Student: This site on a TetR family regulatory protein from Amycolatopsis mixes greasy side chains with charged ones and exposed backbone. How can a minibinder cover the nonpolar surface without stranding polar groups away from water?

The target sequence is: MSLPSSGPPARSRSRVASGLPAVTPDGIVDAAMRLTAERGLENWTLRQLASAVDAYPAVIYHHVGDREAVVRAVAERVLAQLPTPDPALGWREWFAELLGGMRTVLRRYPGSARRLALFGPGLKGSDRFITAGTALLTDAGFGEEALMAYNSLLCTASQFVSMEDDRNPVDAEEYYAKLYHYAINRTLDGMAHRLGEILAE

The starting binder, 76 residues long, is: SDDDEENHKKIIKFLKKEASKAFNEKGITNLADALKYVLKAISESSDSNPALGYVSYFDLMQVLMEAFKKYKERKK

Predicted complex (target, then binder):
Amino acid sequence: MSLPSSGPPARSRSRVASGLPAVTPDGIVDAAMRLTAERGLENWTLRQLASAVDAYPAVIYHHVGDREAVVRAVAERVLAQLPTPDPALGWREWFAELLGGMRTVLRRYPGSARRLALFGPGLKGSDRFITAGTALLTDAGFGEEALMAYNSLLCTASQFVSMEDDRNPVDAEEYYAKLYHYAINRTLDGMAHRLGEILAE
Amino acid sequence: SDDDEENHKKIIKFLKKEASKAFNEKGITNLADALKYVLKAISESSDSNPALGYVSYFDLMQVLMEAFKKYKERKK
């Protein structure tokens, strides 16, 4: 066994030998969640993350992977925090509950709304919302339009939150919340109108 | 940009293949069940196809809706 002389491996072994907690995948993702809350998902680096867990970037690669792997893990943690509406609700109330609570969660982690809207299908847990939501819409009478309706509604909600992330409005948070809820409710109104048309056909 | 286009082509090819399998081979007859099938296929294939980490909901929905349209046209 060669003696450690420098670099990330020696530091990692030194932490355990001196009684410091070992760096873990969950600890890395926890730190990335804090950096995301503080700076936004697109605005931290692997060096900053490694520093936050008192380690070198090689440790991050070992436990989690590259920056994209960490971003995916963060997105999955954010997904897990979204509201889980009662499956017994009607379609409109189900989406109102989901979307009504969704902005608050996503704003806590700036940049995550855009990530989830664009690249959600590859994330663990992403299927629970789209599967339940499209089933409710299908059963309500939207039928073959259910996927279009789901995607349109979720894209609308996500884009308003993403715009808010980009603006980072410290003095207008109440206005952006009102704007978001107005847009969501008017979209739901339009969907209810469309459903009436389908059912009258 | 060239790597992004190559990854996008791989994604679309995968999605089209799996959507076709859902409607043509697995006995799936509606969009909701086809969605479940393709989401499962994405999950199961992500280790061997890293491009699947970049699947978007827009591409997924577009591919599923086109495959379903073709399925319905074939059933007429």

Tutor: We can compare each design with the best design so far. All structures and outcomes here come from computed predictions of the interface, not from measurements.

Student: What does F68H do? The binder's Phe68 rests against the target's Glu144.

Tutor: The ranking holds about level, so the starting design stays. Histidine also rests against Glu144, which suggests that either ring serves here.

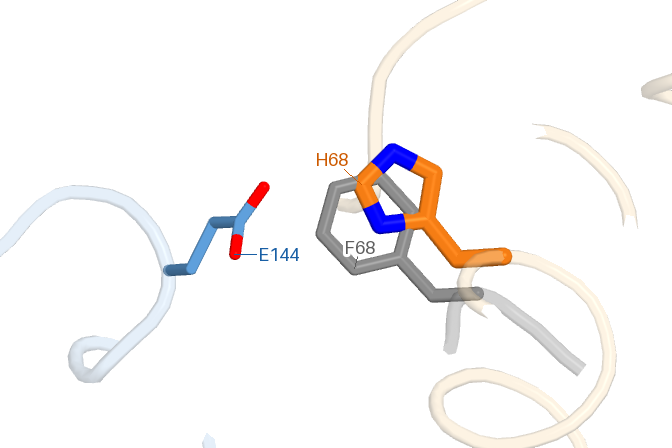
F68H beside Glu144, with the old side chain gray, the new one orange and target residues blue. Throughout, dashed lines are the polar contacts of just the one model drawn; the description keeps to bonds found in a majority of the models.

Student: And M61F? Met61, in the binder's fourth helix, touches the target's Leu147 and Asn151.

Tutor: It ranks higher and becomes the best design so far. Phe61 keeps both contacts and adds the target's Ile130 and Tyr150, while the binder's Tyr57 also reaches Tyr150. A less flexible hydrophobic side chain probably fits this patch better.

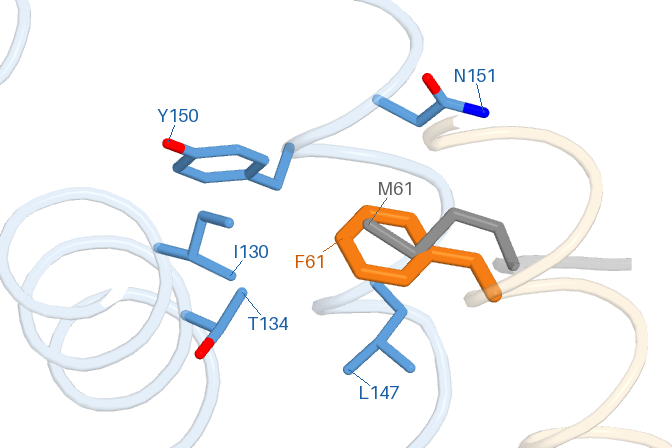
M61F among the target's Ile130, Thr134, Leu147, Tyr150 and Asn151.

Student: What about S46R? Ser46, in the binder's second helix, has no lasting target contact.

Tutor: It ranks about the same and is not kept. Arginine hydrogen bonds to the target's Gly122 backbone and lies against Lys124, so extra contacts need not bring a gain.

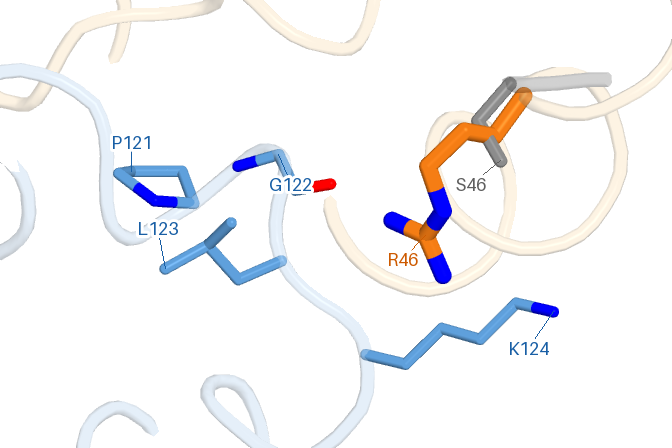
S46R near the target's Gly122 and Lys124.

Student: In L31Q/L52E, the binder's Leu31 starts against the target's Leu147, while Leu52 only grazes Gly122. What happens?

Tutor: The pair ranks lower, and both leucines stay. Gln31 still meets Leu147, Glu52 finds no stable partner, and the backbone hydrogen bond between the binder's Tyr57 and the target's Leu118 disappears. A polar amide may suit Leu147 poorly, but either mutation could be responsible.

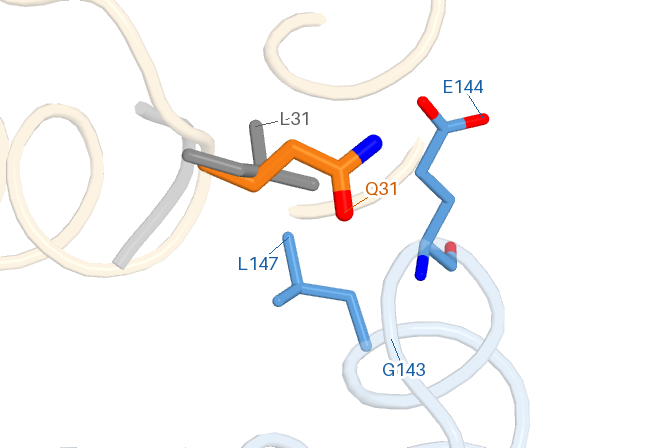
L31Q near the target's Gly143, Glu144 and Leu147.

Student: How about M65W? The binder's Met65 also leans on Leu147.

Tutor: That ranks far lower and is dropped. Trp65 contacts the target's Met148 instead, and the binder's Tyr57 loses the target's Tyr150. The bulky ring may disturb the neighboring fit.

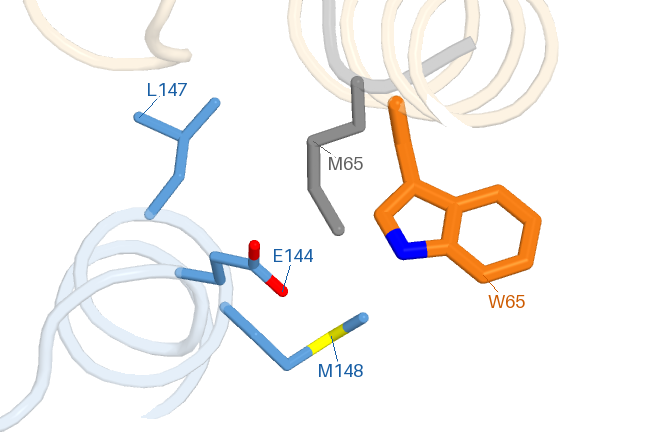
M65W beside the target's Glu144, Leu147 and Met148.

Student: And L35Y? The binder's Leu35 sits against the target's Ile130, Thr134 and Leu147.

Tutor: Leucine stays, because tyrosine ranks far lower. Tyr35 loses Thr134, and the binder's Tyr57 and Phe61 both lose the target's Tyr150. The longer, polar-tipped side chain probably fits this space badly and shifts its neighbors.

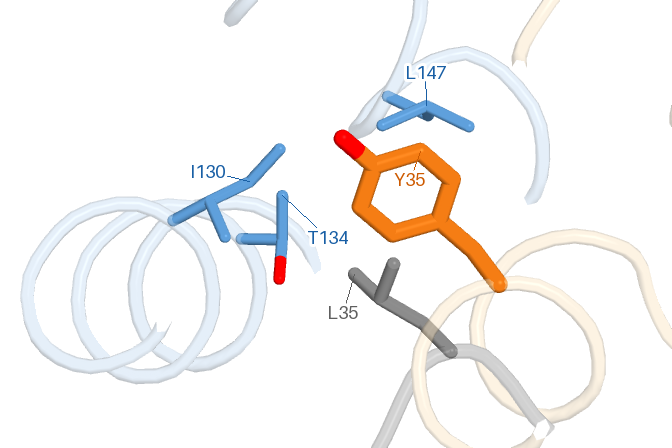
L35Y with the target's Ile130, Thr134 and Leu147.

Student: What of F61I, given that Phe61 touches the target's Ile130, Leu147, Tyr150 and Asn151?

Tutor: The two rank about equally, and Phe61 remains. Isoleucine keeps all those partners except Tyr150. Reaching Ile130, as both do and methionine does not, may therefore matter more than having a ring.

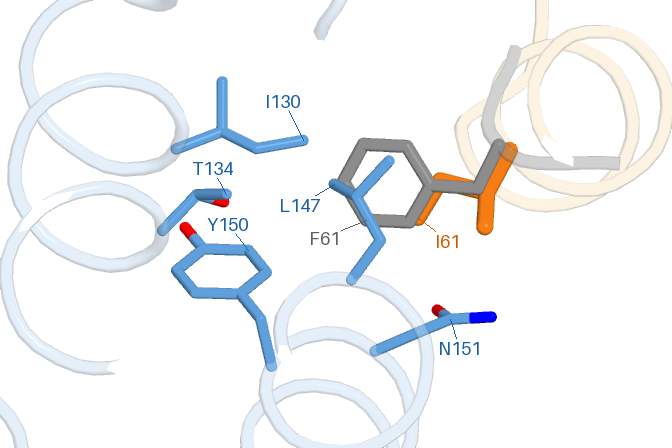
F61I among the target's Ile130, Leu147, Tyr150 and Asn151.

Student: What does Y57W do? Besides its backbone bond to Leu118, the binder's Tyr57 contacts the target's Ala117, Gly120, Pro121, Ile130 and Tyr150.

Tutor: It ranks lower, so tyrosine stays. Trp57 gains a hydrogen bond to the target's Leu116 backbone and touches Ser126, but gives up Tyr150 and the Leu118 bond. The larger ring seems to seat less well.

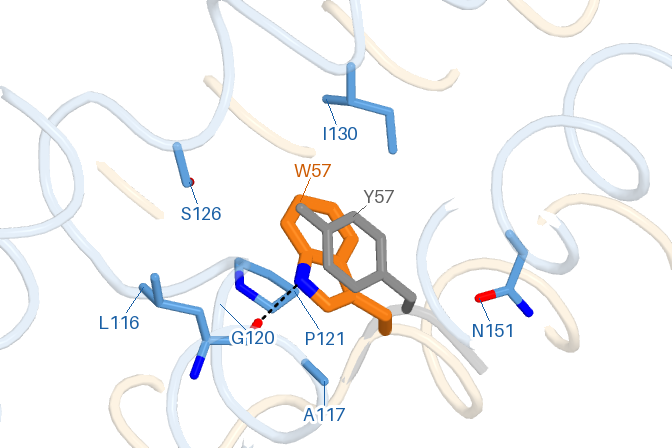
Y57W amid the target's Leu116, Ala117, Pro121, Ser126 and Ile130.

Student: And Y54I? Tyr54, in the binder's third helix, lies against the target's Glu68 and Phe119 and hydrogen bonds to Glu68.

Tutor: This design ranks far lower and is set aside. Ile54 keeps Phe119 but loses Glu68 entirely, probably because it has neither the ring's reach nor a hydroxyl to offer the carboxylate.

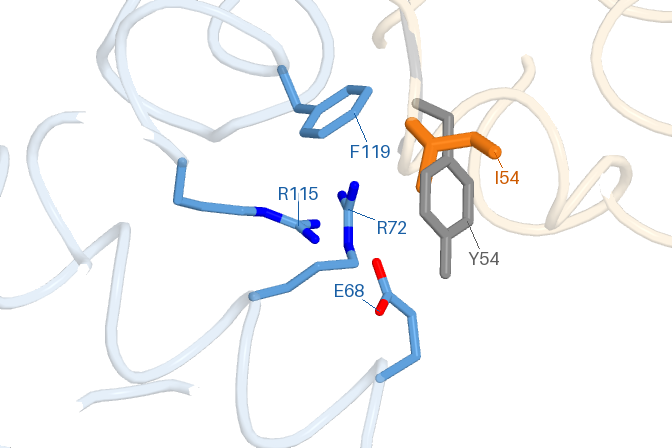
Y54I near the target's Glu68, Arg72, Arg115 and Phe119.

Student: What if M65Q replaces the methionine resting on the target's Leu147?

Tutor: The rank hardly moves, and Met65 stays. Gln65 only brushes the target's Glu144, Leu147 and Met148. Close packing here appears dispensable, which points to bulk as tryptophan's problem.

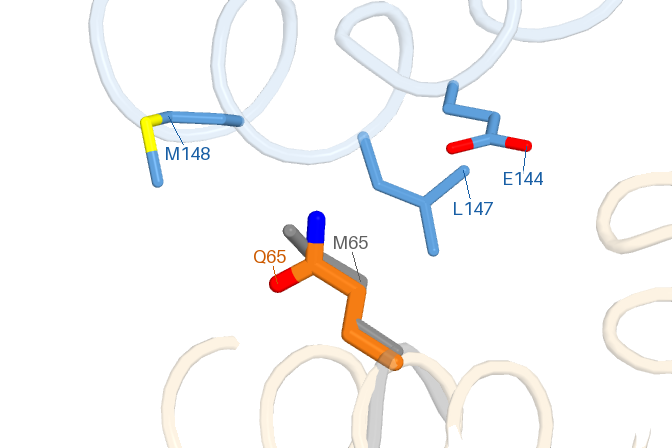
M65Q beside the target's Glu144, Leu147 and Met148.

Student: How does A32K/S43N fare? Neither Ala32 nor Ser43, both in the binder's second helix, consistently touches the target.

Tutor: It ranks higher, and both mutations join Phe61 in the best design so far. Lys32 lies along the target's Ala135 and Thr138 and forms a salt bridge with Asp139, while Asn43 has no regular partner. The lysine's contacts offer a plausible explanation, but this comparison cannot divide the credit.

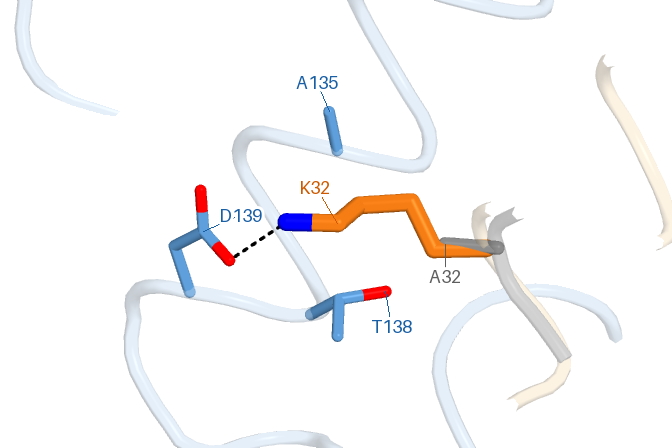
A32K with the target's Ala135, Thr138 and Asp139.

Student: And S56Y/K72R? The binder's loop residue Ser56 touches the target's Phe119, and its Lys72 lies against the target's Glu144, forming a salt bridge.

Tutor: Together they rank far lower, and neither is kept. Tyr56 touches the target's Leu118 as well as Phe119, while Arg72 retains the salt bridge without the packing. Crowding at the loop is possible, but the contacts do not explain so large a drop.

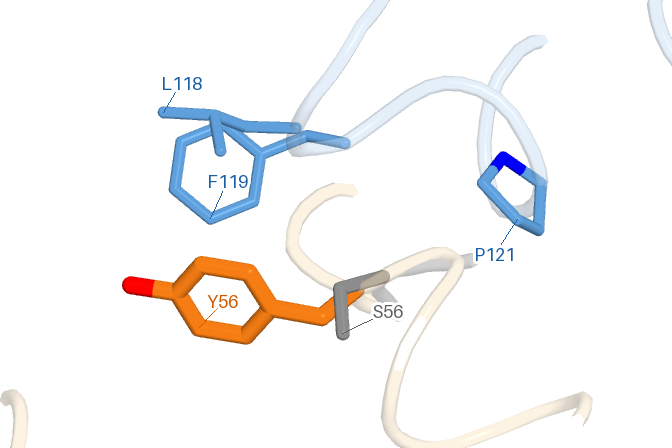
S56Y near the target's Leu118, Phe119 and Pro121.

Student: What about K32A/Y57W? The binder's Lys32 pairs with the target's Asp139, and Tyr57 occupies the patch around Pro121 and Tyr150.

Tutor: The combination ranks far lower and is discarded. Ala32 has no salt bridge. Trp57 bonds to the target's Leu116 backbone and here keeps the Leu118 bond, but again loses Tyr150. The binder's Tyr54 also loses its bond to the target's Glu68, so several losses may add up.

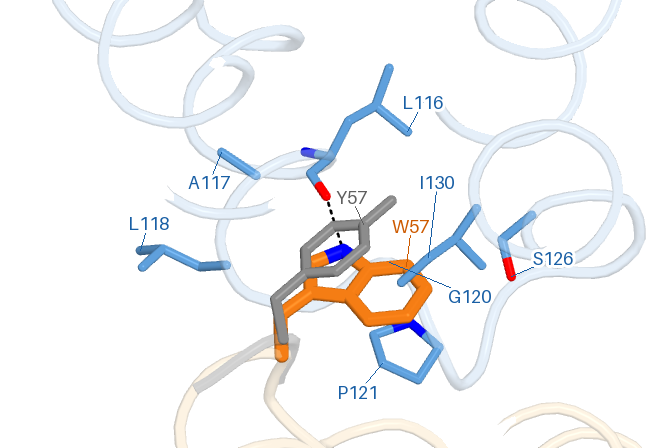
Y57W, from K32A/Y57W, amid the target's Leu116, Leu118, Pro121 and Ile130.

Student: And Y54F, at the tyrosine that bonds to the target's Glu68 and touches Phe119?

Tutor: Phenylalanine ranks lower, so Tyr54 stays. The ring still meets both residues but cannot make the hydrogen bond. Alongside the larger drop with isoleucine, this suggests that both ring and hydroxyl contribute.

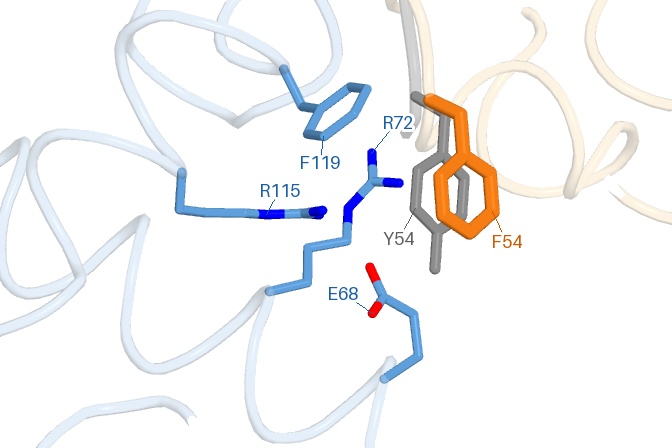
Y54F near the target's Glu68, Arg72, Arg115 and Phe119.

Student: What does S46R do in the present binder, where Ser46 just grazes the target's Lys124?

Tutor: Here it ranks higher and becomes the best design so far. Arg46 again bonds to the target's Gly122 backbone and lies against Lys124, while the binder's Asp47 loses its salt bridge to that lysine. Arginine's contacts match the earlier ones, so they do not explain the difference. The presence of Lys32 and Asn43 in the binder may matter.

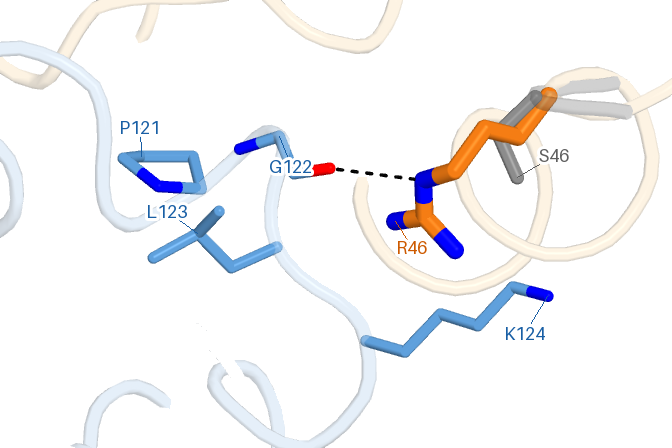
S46R beside the target's Pro121, Gly122, Leu123 and Lys124.

Student: And R46S/Y57W? Arg46 holds the target's Gly122 and Lys124, while Tyr57's partners include Leu118 and Tyr150.

Tutor: It ranks far lower, and neither mutation is carried forward. Ser46 loses arginine's contacts, and Trp57 trades Tyr150 and the Leu118 bond for the target's Ser126 and Leu116 backbone. Given the single mutations, both changes probably cost something.

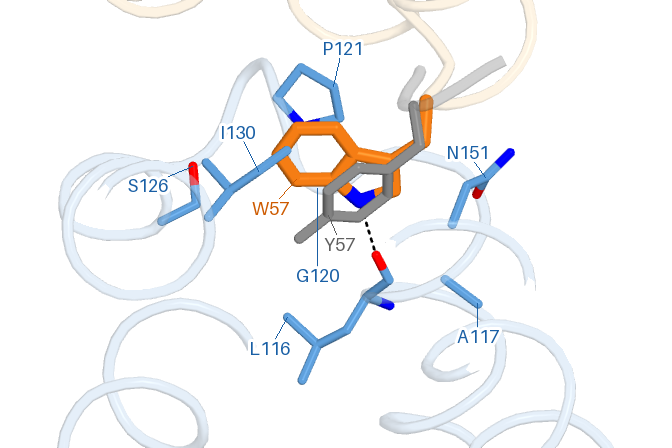
Y57W, from R46S/Y57W, amid the target's Leu116, Pro121, Ser126 and Ile130.

Student: Which design is best overall?

Tutor: The one carrying A32K/S43N/S46R/M61F. It ranks far higher than the start, and its interface is predicted with confidence. In this model, the binder's Asn43 also hydrogen bonds to the target's Asp127.

Its sequence is: SDDDEENHKKIIKFLKKEASKAFNEKGITNLKDALKYVLKAINESRDSNPALGYVSYFDLFQVLMEAFKKYKERKK

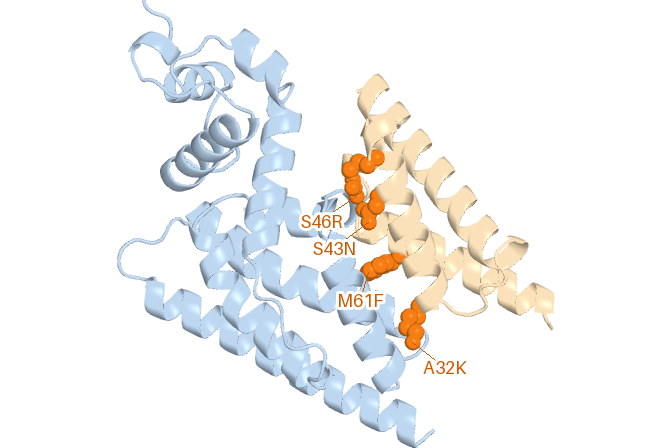
The whole final complex, with the target pale blue, the binder pale orange and side chains that differ from the start as orange spheres.

Student: So what does this target want from a binder?

Tutor: The predictions favor a closely fitted hydrophobic center, with the binder's Leu35 and either phenylalanine or isoleucine at 61 against the target's Ile130 and Leu147. They favor tyrosine at binder position 57, reaching the target's Tyr150 while its backbone bonds to Leu118, and at 54, where the hydroxyl meets the target's Glu68.

Around that center they favor polar partners: the binder's Lys32 and Asn43, assessed as a pair, facing the target's Asp139 and Asp127, and in their company Arg46 at the target's Gly122 backbone. Binder position 68 tolerates histidine, and 65 tolerates glutamine.

They argue against larger rings at 35, 57 and 65, against removing the hydroxyl at 54, and against the pairs L31Q/L52E and S56Y/K72R.